Interviewer: A lone tryptophan sits in a strand of this binding site, along from a glutamate and an aspartate. The target is a DUF6984 family protein from Pseudomonadota, with this sequence: MNKKEISFVSYLISLNPEKKYLINNISEINVEDSPDGGMGSLIFSSDKKDRKLGSDLSSFEFNDLDGVKVIVNLVLDNYGDLYELDIWKTDFSSLISFPDISTNF

The binder is a nanobody, and it starts as: QLQLVESGGGLVQPGGSLRLSCEASGFTIRDESVYWYRQAPGKQRELVAFINSTGTTHYADSVKGRFTISRDNAKNTVYLQMNSLRPEDTAIYYCVTMVAEHSSATEYWGKGTPVTVSS

Predicted structure:
Amino acid sequence: MNKKEISFVSYLISLNPEKKYLINNISEINVEDSPDGGMGSLIFSSDKKDRKLGSDLSSFEFNDLDGVKVIVNLVLDNYGDLYELDIWKTDFSSLISFPDISTNF
Amino acid sequence: QLQLVESGGGLVQPGGSLRLSCEASGFTIRDESVYWYRQAPGKQRELVAFINSTGTTHYADSVKGRFTISRDNAKNTVYLQMNSLRPEDTAIYYCVTMVAEHSSATEYWGKGTPVTVSS
């Protein structure tokens, strides 16, 4: 993950204080971009076997720099590890920028 | 061997309907985000619809209200129901997903299913 992704995902984790431990090694997690046309969705890697969808962790909504609404969902696997950052920009255009979360926390 | 296979394309008149299928083999599609792309001759591929891992569906404005994506986990298949088809919907339609195994993820595309909307 790049610096902005780490900052944004850490913020999303922090919205559930019980799960803050997920931030500890976040910069070391391998991710791949989803084939969403550049909206910014991420797939989180894991060495654990038989990974399945677990639960929603947090949701977030913001306007991109072009004014288009972006809806975000951070999802955990069945082990409670990060599974997917799901991003929907409502006009399907590429994400210009994640919001600057550092000014809020 | 991990594979996606699209089917259900064909020739249809304007205003007609088609149902495309995207069947997965070698992995379970239930927990994956699945994207439908289309590519018309001489144009770039464009994303038209997707269903995320939790089952929420999203549509491009050009198809909203006419196309519906759904998932049948028992058949390991994602569908694209296309209603009120227009000549501008003519394209090869592809499903695509990202499959995470071990410490990596691989992008898998189907070979495509052609759709022609013509009178």
């Amino acid at each position: 993950m790049n610096k902005k992704e780490i900052s944004f995902v850490s913020y999303l984790i922090s919205l559930n204080p019980e799960k803050k431990y997920l931030i500890n090694n976040i910069s070391e997690i391998n991710v791949e971009d989803s084939p969403d046309g550049g909206m910014g969705s991420l797939i989180f890697s894991s060495d654990k076997k038989d990974r399945k969808l677990g639960s929603d962790l947090s949701s977030f909504e913001f306007n991109d720099l072009d004014g288009v609404k972006v809806i975000v969902n951070l999802v955990l696997d069945n082990y409670g590890d990060l599974y997917e950052l799901d991003i929907w920009k409502t006009d399907f255009s590429s994400l210009i920028s994640f919001p600057d979360i550092s000014t809020n926390f | 061997q991990l594979q996606l296979v699209e089917s259900g394309g064909g020739l249809v008149q304007p205003g007609g309907s088609l149902r495309l299928s995207c069947e997965a083999s070698g992995f379970t599609i239930r927990d994956e985000s699945v994207y439908w792309y289309r590519q018309a001759p001489g144009k770039q591929r464009e994303l038209v619809a997707f269903i995320n891992s939790t089952g929420t569906t999203h549509y491009a404005d050009s198809v909203k209200g006419r196309f519906t994506i759904s998932r049948d986990n028992a058949k390991n298949t994602v569908y694209l129901q296309m209603n009120s088809l227009r000549p501008e919907d003519t394209a090869i339609y592809y499903c695509v997903t990202m499959v995470a195994e071990h410490s990596s993820a691989t992008e898998y595309w189907g070979k495509g299913t052609p759709v022609t909307v013509s009178s």

What kind of evidence are we discussing?

Designer: The complexes are models and the binding outcomes are predictions drawn from them, so neither is measured. Numbering runs sequentially along each chain, without an antibody scheme. Each mutant is made from, and compared with, the best so far, which is the working design.

Interviewer: Weaker or stronger: the binder with T to L at position 54?

Designer: Stronger, by prediction. In CDR2, threonine rests against the target's L53 and V75. Leucine keeps both and also reaches the target's D56 and N73, so the longer, nonpolar side chain probably covers this patch more fully. This mutant becomes the working design.

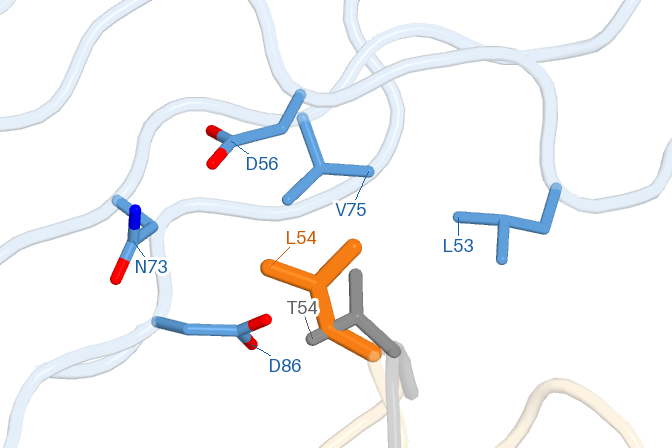
T to L at position 54 near target L53, D56, N73 and V75, with the old side chain gray, the new one orange and target residues blue. Dashes in these pictures mark polar contacts in a single prediction; the text counts only contacts that most of the models share.

Interviewer: Is it bad news to combine S to L at position 33, H to F at 58 and Y to I at 59?

Designer: Yes, predicted binding suffers badly, and no reliable complex emerges. In the working design, S33 of CDR1 hydrogen-bonds to the target's E84. In CDR2, H58 lies against the target's W88 and F92, while Y59 only grazes F92. Leucine cannot make serine's hydrogen bond, which may matter, but the blame could lie with any of the three.

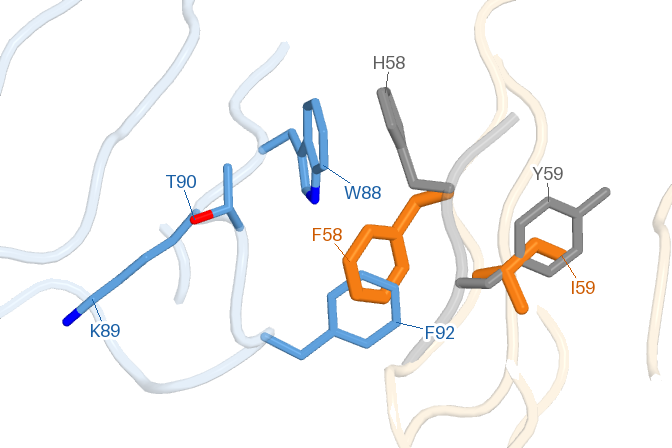
H to F at position 58 and Y to I at 59, overlaid on the working design's pose beside target W88 and F92.

Interviewer: Do S to R at position 53, M to W at 98 and H to G at 102 leave binding unchanged?

Designer: No, computed binding falls steeply. The binder's S53, in CDR2, hydrogen-bonds to the target's E84 and D86. In CDR3, M98 rests on the target's E32, P35 and I43, and H102 pairs backbone to backbone with the target's S46. The mutant's placement is too uncertain to say which of these suffers.

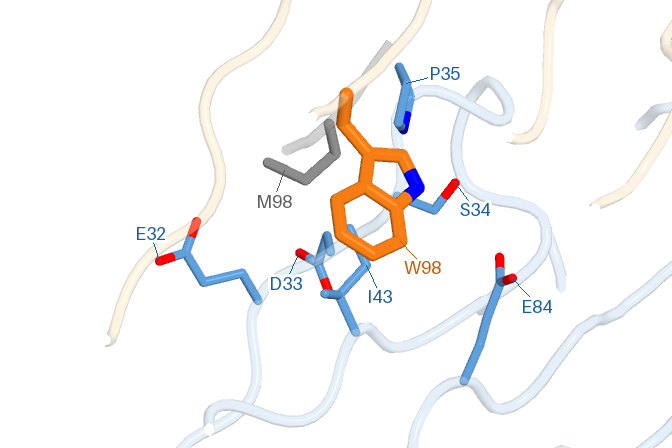
M to W at position 98, with target E32, P35 and I43.

Interviewer: Is H to G at position 58 an upgrade or a downgrade?

Designer: A predicted downgrade. Glycine has no ring to lay against the target's W88 and F92, and it hardly reaches them. The binder's L47 also loses target D36, and its F50 loses target M39. I infer that histidine both covers the aromatic patch and helps seat its neighbours.

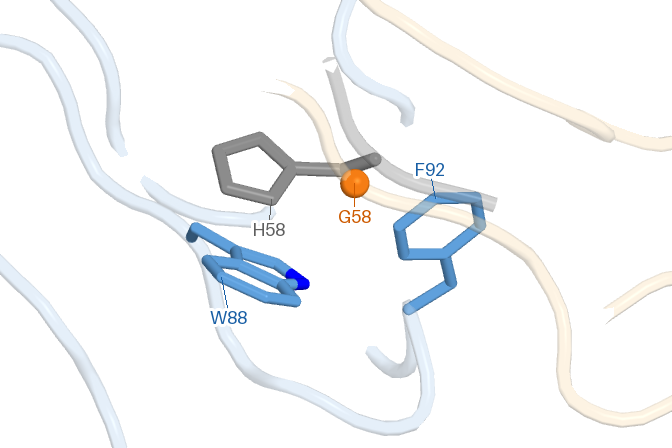
H to G at position 58, facing target W88 and F92.

Interviewer: Summarise the consequence of S to D at position 33, Y to V at 35 and S to N at 104.

Designer: Greatly reduced binding in the model, with no dependable pose. Aspartate would put a negative charge where serine bonds to the target's E84. Valine would remove the CDR1 ring that lies along the target's S34, P35 and D36. Both are plausible costs, though neither is isolated. The binder's S104, in CDR3, merely brushes target S45.

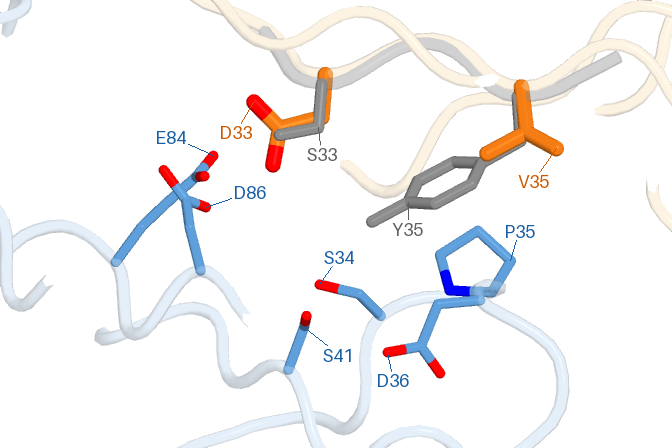
Y to V at position 35 and S to D at 33, placed on the working design's pose near target P35, D36 and E84.

Interviewer: Would S to I at position 53, M to V at 98 and A to S at 100 make a stronger or a weaker candidate?

Designer: Far weaker, the prediction suggests, and it fails to dock convincingly. Isoleucine lacks the hydroxyl that bonds to the target's E84 and D86, and valine has less reach than methionine. The binder's A100, in CDR3, only skims the target's I43, F44 and R51, so the other two substitutions seem likelier suspects.

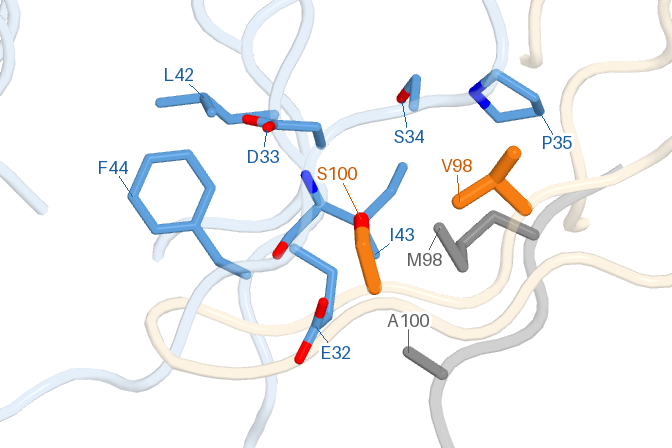
M to V at position 98 and A to S at 100, overlaid on the working design's pose by target P35, I43 and F44.

Interviewer: Weaker or stronger: E to L at position 32 of the binder?

Designer: Much weaker, as predicted, with no settled pose. This CDR1 glutamate sits near the target's E84, so removing a like charge might have been expected to help. The contacts don't explain the loss.

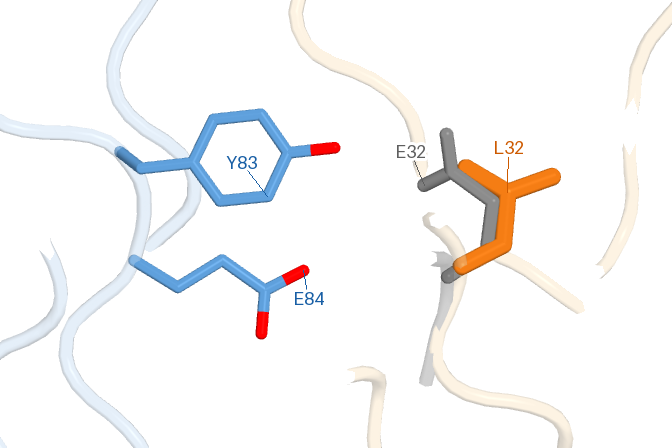
E to L at binder position 32, set on the working design's pose near target Y83 and E84.

Interviewer: Is S to H at position 33, together with A to H at 105, bad news?

Designer: Yes, expected binding drops sharply. The binder's S33 bonds to the target's E84, and A105 in CDR3 sits against the target's E32. Histidine's ring may fit one of these places poorly, but without a trustworthy complex I can't say which.

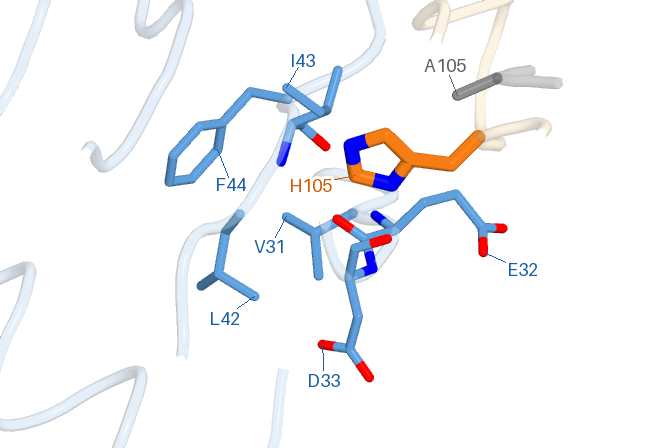
A to H at position 105, laid onto the working design's pose beside target E32 and I43.

Interviewer: Does Y to F at position 35 leave binding unchanged?

Designer: No, predicted binding goes a long way down, and the pose becomes uncertain. Phenylalanine keeps the ring that meets the target's S34, P35 and D36 and lacks only the hydroxyl. That suggests the hydroxyl matters beside this polar loop, although the packing contacts alone don't show why.

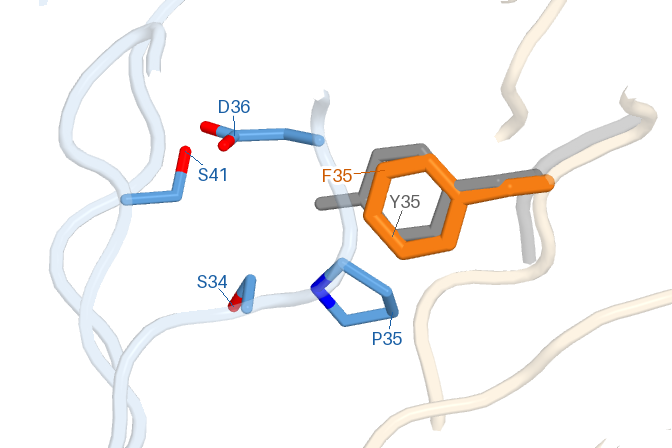
Y to F at position 35, overlaid on the working design's pose along target S34, P35 and D36.

Interviewer: Upgrade or downgrade: L to F at position 54?

Designer: A large downgrade in the model. Phenylalanine keeps the target's V75 but loses L53, D56 and N73. The binder's N52 gains a hydrogen bond to target D86 as its S53 loses one, and its Y35 slips off target S34. With leucine ahead of both threonine and phenylalanine, the patch seems to suit a medium-sized aliphatic side chain.

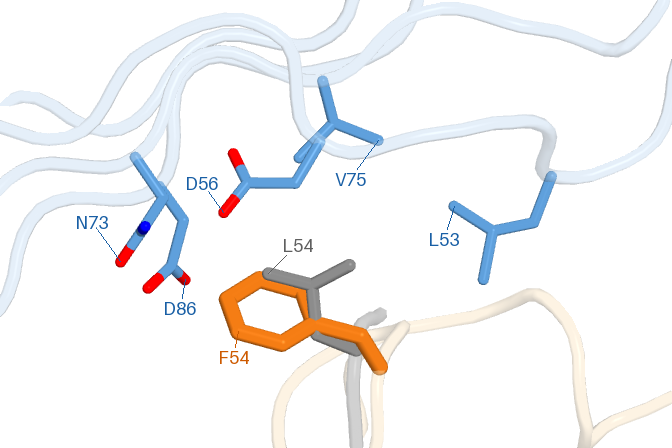
L to F at position 54, among target L53, D56, N73 and V75.

Interviewer: Sum up the effect of H to G at position 102 with S to G at 104.

Designer: Predicted binding is essentially unaltered, so the working design stays. Position 102 gives up its backbone hydrogen bond to the target's S46 and only brushes S45 and S46 there. Position 104 grazes target S45 either way. These CDR3 side chains apparently contribute little.

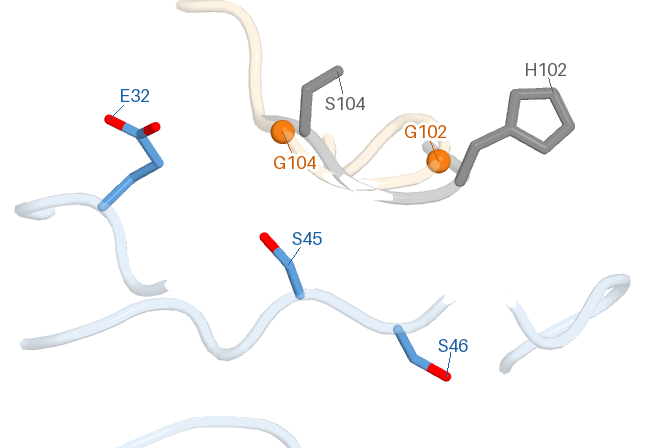
H to G at position 102 and S to G at 104, near target S45 and S46.

Interviewer: Would Y to F at position 35 plus Y to I at 59 be a stronger or a weaker candidate?

Designer: Much weaker, it seems from the model, which finds no clear binding mode. The binder's Y59 has only glancing contact with target F92. The substitution at 35, against the target's S34 to D36 loop, is very costly alone and could account for the whole result.

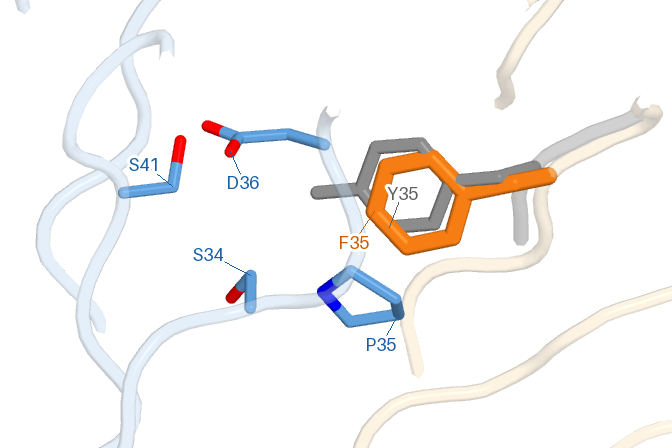
Y to F at position 35, placed on the working design's pose by target S34, P35 and D36.

Interviewer: Weaker or stronger: Y to K at position 35, L to K at 54 and Y to F at 59?

Designer: Far weaker by prediction, with no credible pose. Lysines replace both the ring on the target's P35 and the leucine on its L53 and V75, while position 59 is peripheral. There are target acids nearby, but positive charge at these spots probably can't repay the lost packing.

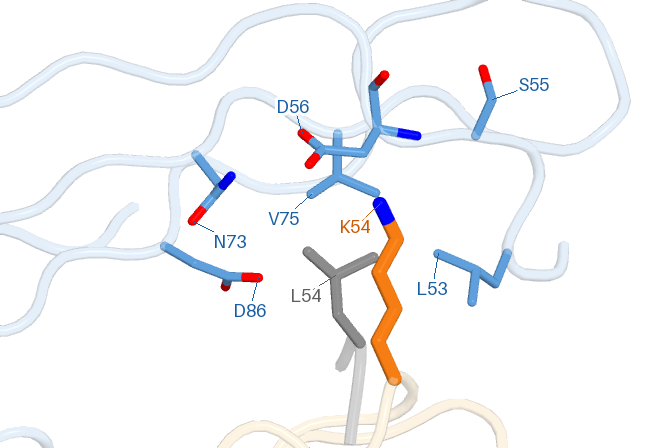
L to K at position 54, set on the working design's pose near target L53, D56 and V75.

Interviewer: Is M to W at position 98 with E to T at 107 bad news?

Designer: Yes, computed binding suffers heavily. Both original CDR3 residues lean on the target's P35, and methionine also meets the target's E32 and I43. Changing both may disturb the fit around that proline, but the new placement is too doubtful to separate their effects.

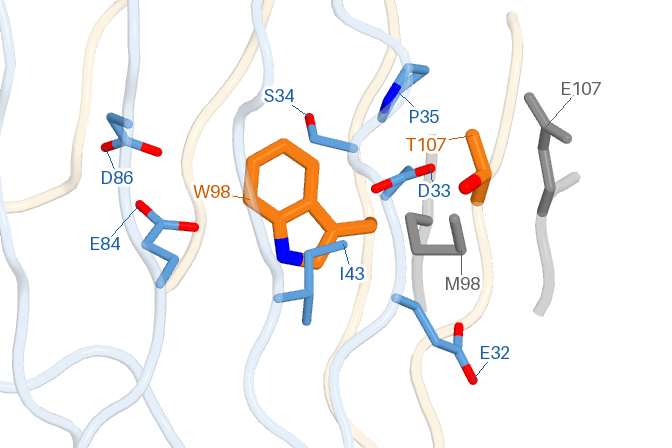
M to W at position 98 and E to T at 107, around target E32, P35 and I43.

Interviewer: Does binding stay the same with Y to L at position 35 and E to Q at 107?

Designer: No, it is predicted to plunge, and no firm pose remains. Again both original residues touch the target's P35. Glutamine keeps roughly the shape of glutamate, whereas leucine discards tyrosine's ring and hydroxyl, so I suspect position 35.

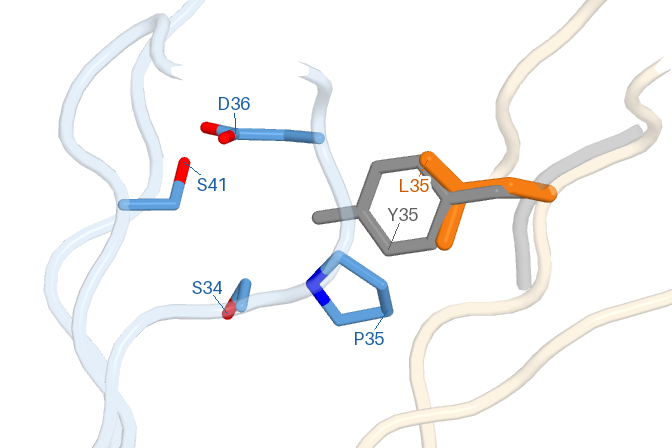
Y to L at position 35, overlaid on the working design's pose beside target S34, P35 and D36.

Interviewer: Take H to G at position 58, M to W at 98 and S to R at 104. Upgrade or downgrade?

Designer: A severe predicted downgrade. Glycine at 58 already costs something alone, where it uncovers the target's W88 and F92. The further drop may come from tryptophan near the target's P35, arginine near its S45, or the combination. The modelled complex is too unreliable to decide.

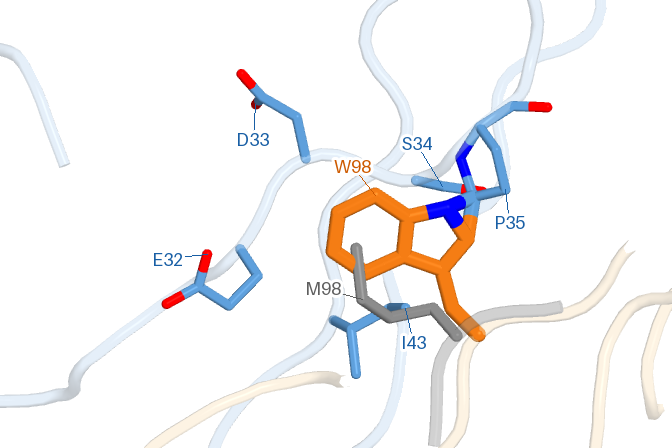
M to W at position 98, next to target E32, P35 and I43.

Interviewer: Summarise what M to I at position 98 and S to T at 103 do.

Designer: They greatly reduce modelled binding, and the nanobody shifts on the target. Isoleucine holds the target's P35 and I43 but loses its E32. In CDR3, serine at 103 skims the target's N30, S45, S46 and D47, and threonine skims only N30 and S45. Both new residues branch close to the backbone, which might alter how the loop sits.

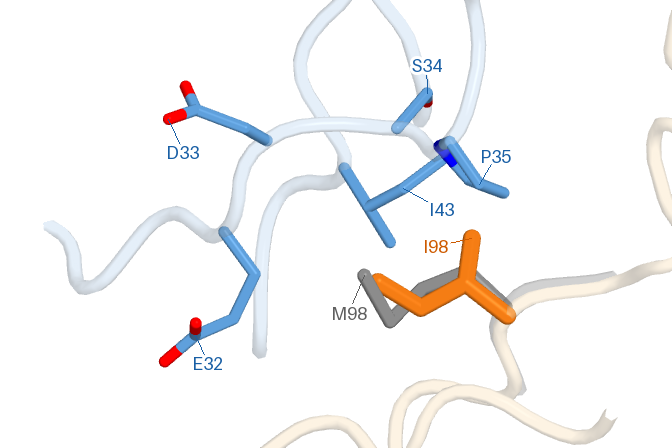
M to I at position 98, with target E32, P35 and I43.

Interviewer: Would S to R at position 33 and T to R at 56 give a stronger or a weaker candidate?

Designer: Stronger, the prediction suggests. Where serine bonds to the target's E84, R33 lies against it, forms salt bridges with E84 and D86, and hydrogen-bonds to target S34. In CDR2, T56 has no lasting contact, but R56 makes a salt bridge to target D56 and a hydrogen bond to target N73.

Nearby, the binder's Y35 trades packing on target S34 for a hydrogen bond, and its N52 bonds to target D86. Its D31 loses a backbone bond to target Y83, and its L47 leaves target D36. Long, positive side chains appear to complement these acids, though neither arginine can take the credit alone. Both enter the working design.

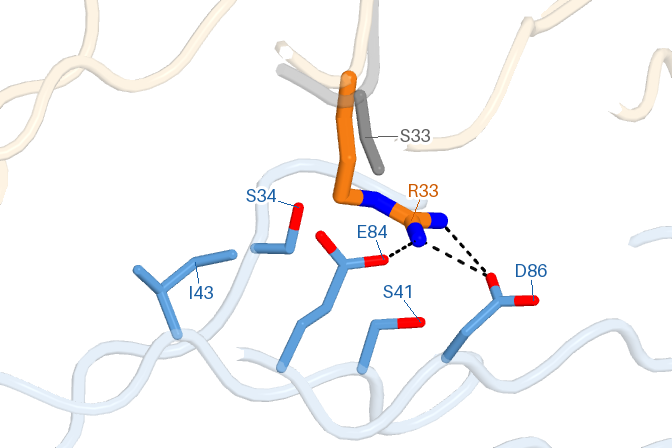
S to R at position 33, facing target S34, E84 and D86.

Interviewer: Weaker or stronger: the binder with E to S at position 32, M to W at 98 and A to F at 100?

Designer: Stronger, as computed, and all three are kept. Position 32 has no persistent contact before or after. Tryptophan gives up methionine's contacts with the target's E32, D33 and P35, keeps I43 and adds Y83. Phenylalanine reaches the target's I43, R51 and Y83, where alanine has no steady hold.

The binder's R33 lets go of target S34 and E84 and bonds to the backbone of target I87. Its D31 regains target Y83, and its F50 meets target M39. Tryptophan at 98 also appears in three much poorer mutants, so its value probably depends on its company, perhaps F100 or the arginines.

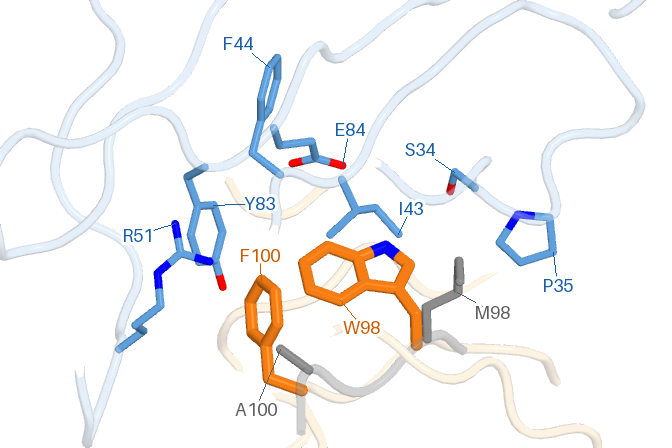
M to W at position 98 and A to F at 100, by target I43, R51 and Y83.

Interviewer: Which design is best overall?

Designer: That one, with a confidently modelled interface and predicted binding far better than the start's. It carries S32, R33, L54, R56, W98 and F100: QLQLVESGGGLVQPGGSLRLSCEASGFTIRDSRVYWYRQAPGKQRELVAFINSLGRTHYADSVKGRFTISRDNAKNTVYLQMNSLRPEDTAIYYCVTWVFEHSSATEYWGKGTPVTVSS

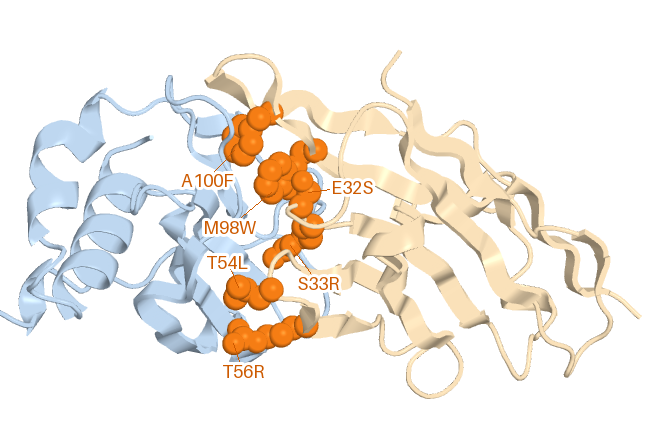
The whole final complex, with the target pale blue, the binder pale orange and side chains that differ from the start as orange spheres.

Interviewer: So what does this target want from a binder?

Designer: The predictions favor arginines at binder positions 33 and 56, facing the target's D86 and D56, with small polar residues at 52 and 53 bonding to its D86 and E84. They favor leucine at 54 against target L53 and, in this combination, aromatics at 98 and 100 over target I43 and Y83. The binder's F50 and H58 supply rings for the target's W88 and F92. Its Y35 and framework Y37 hold the loop around target P35, while the side chains at 102 and 104 look dispensable.

They argue against replacing the binder's Y35, even with phenylalanine, and against phenylalanine at 54, glycine at 58 or leucine at 32. Substitutions that fare poorly only in groups are less certain, since a side chain that appears in a weak combination can still belong to a strong one.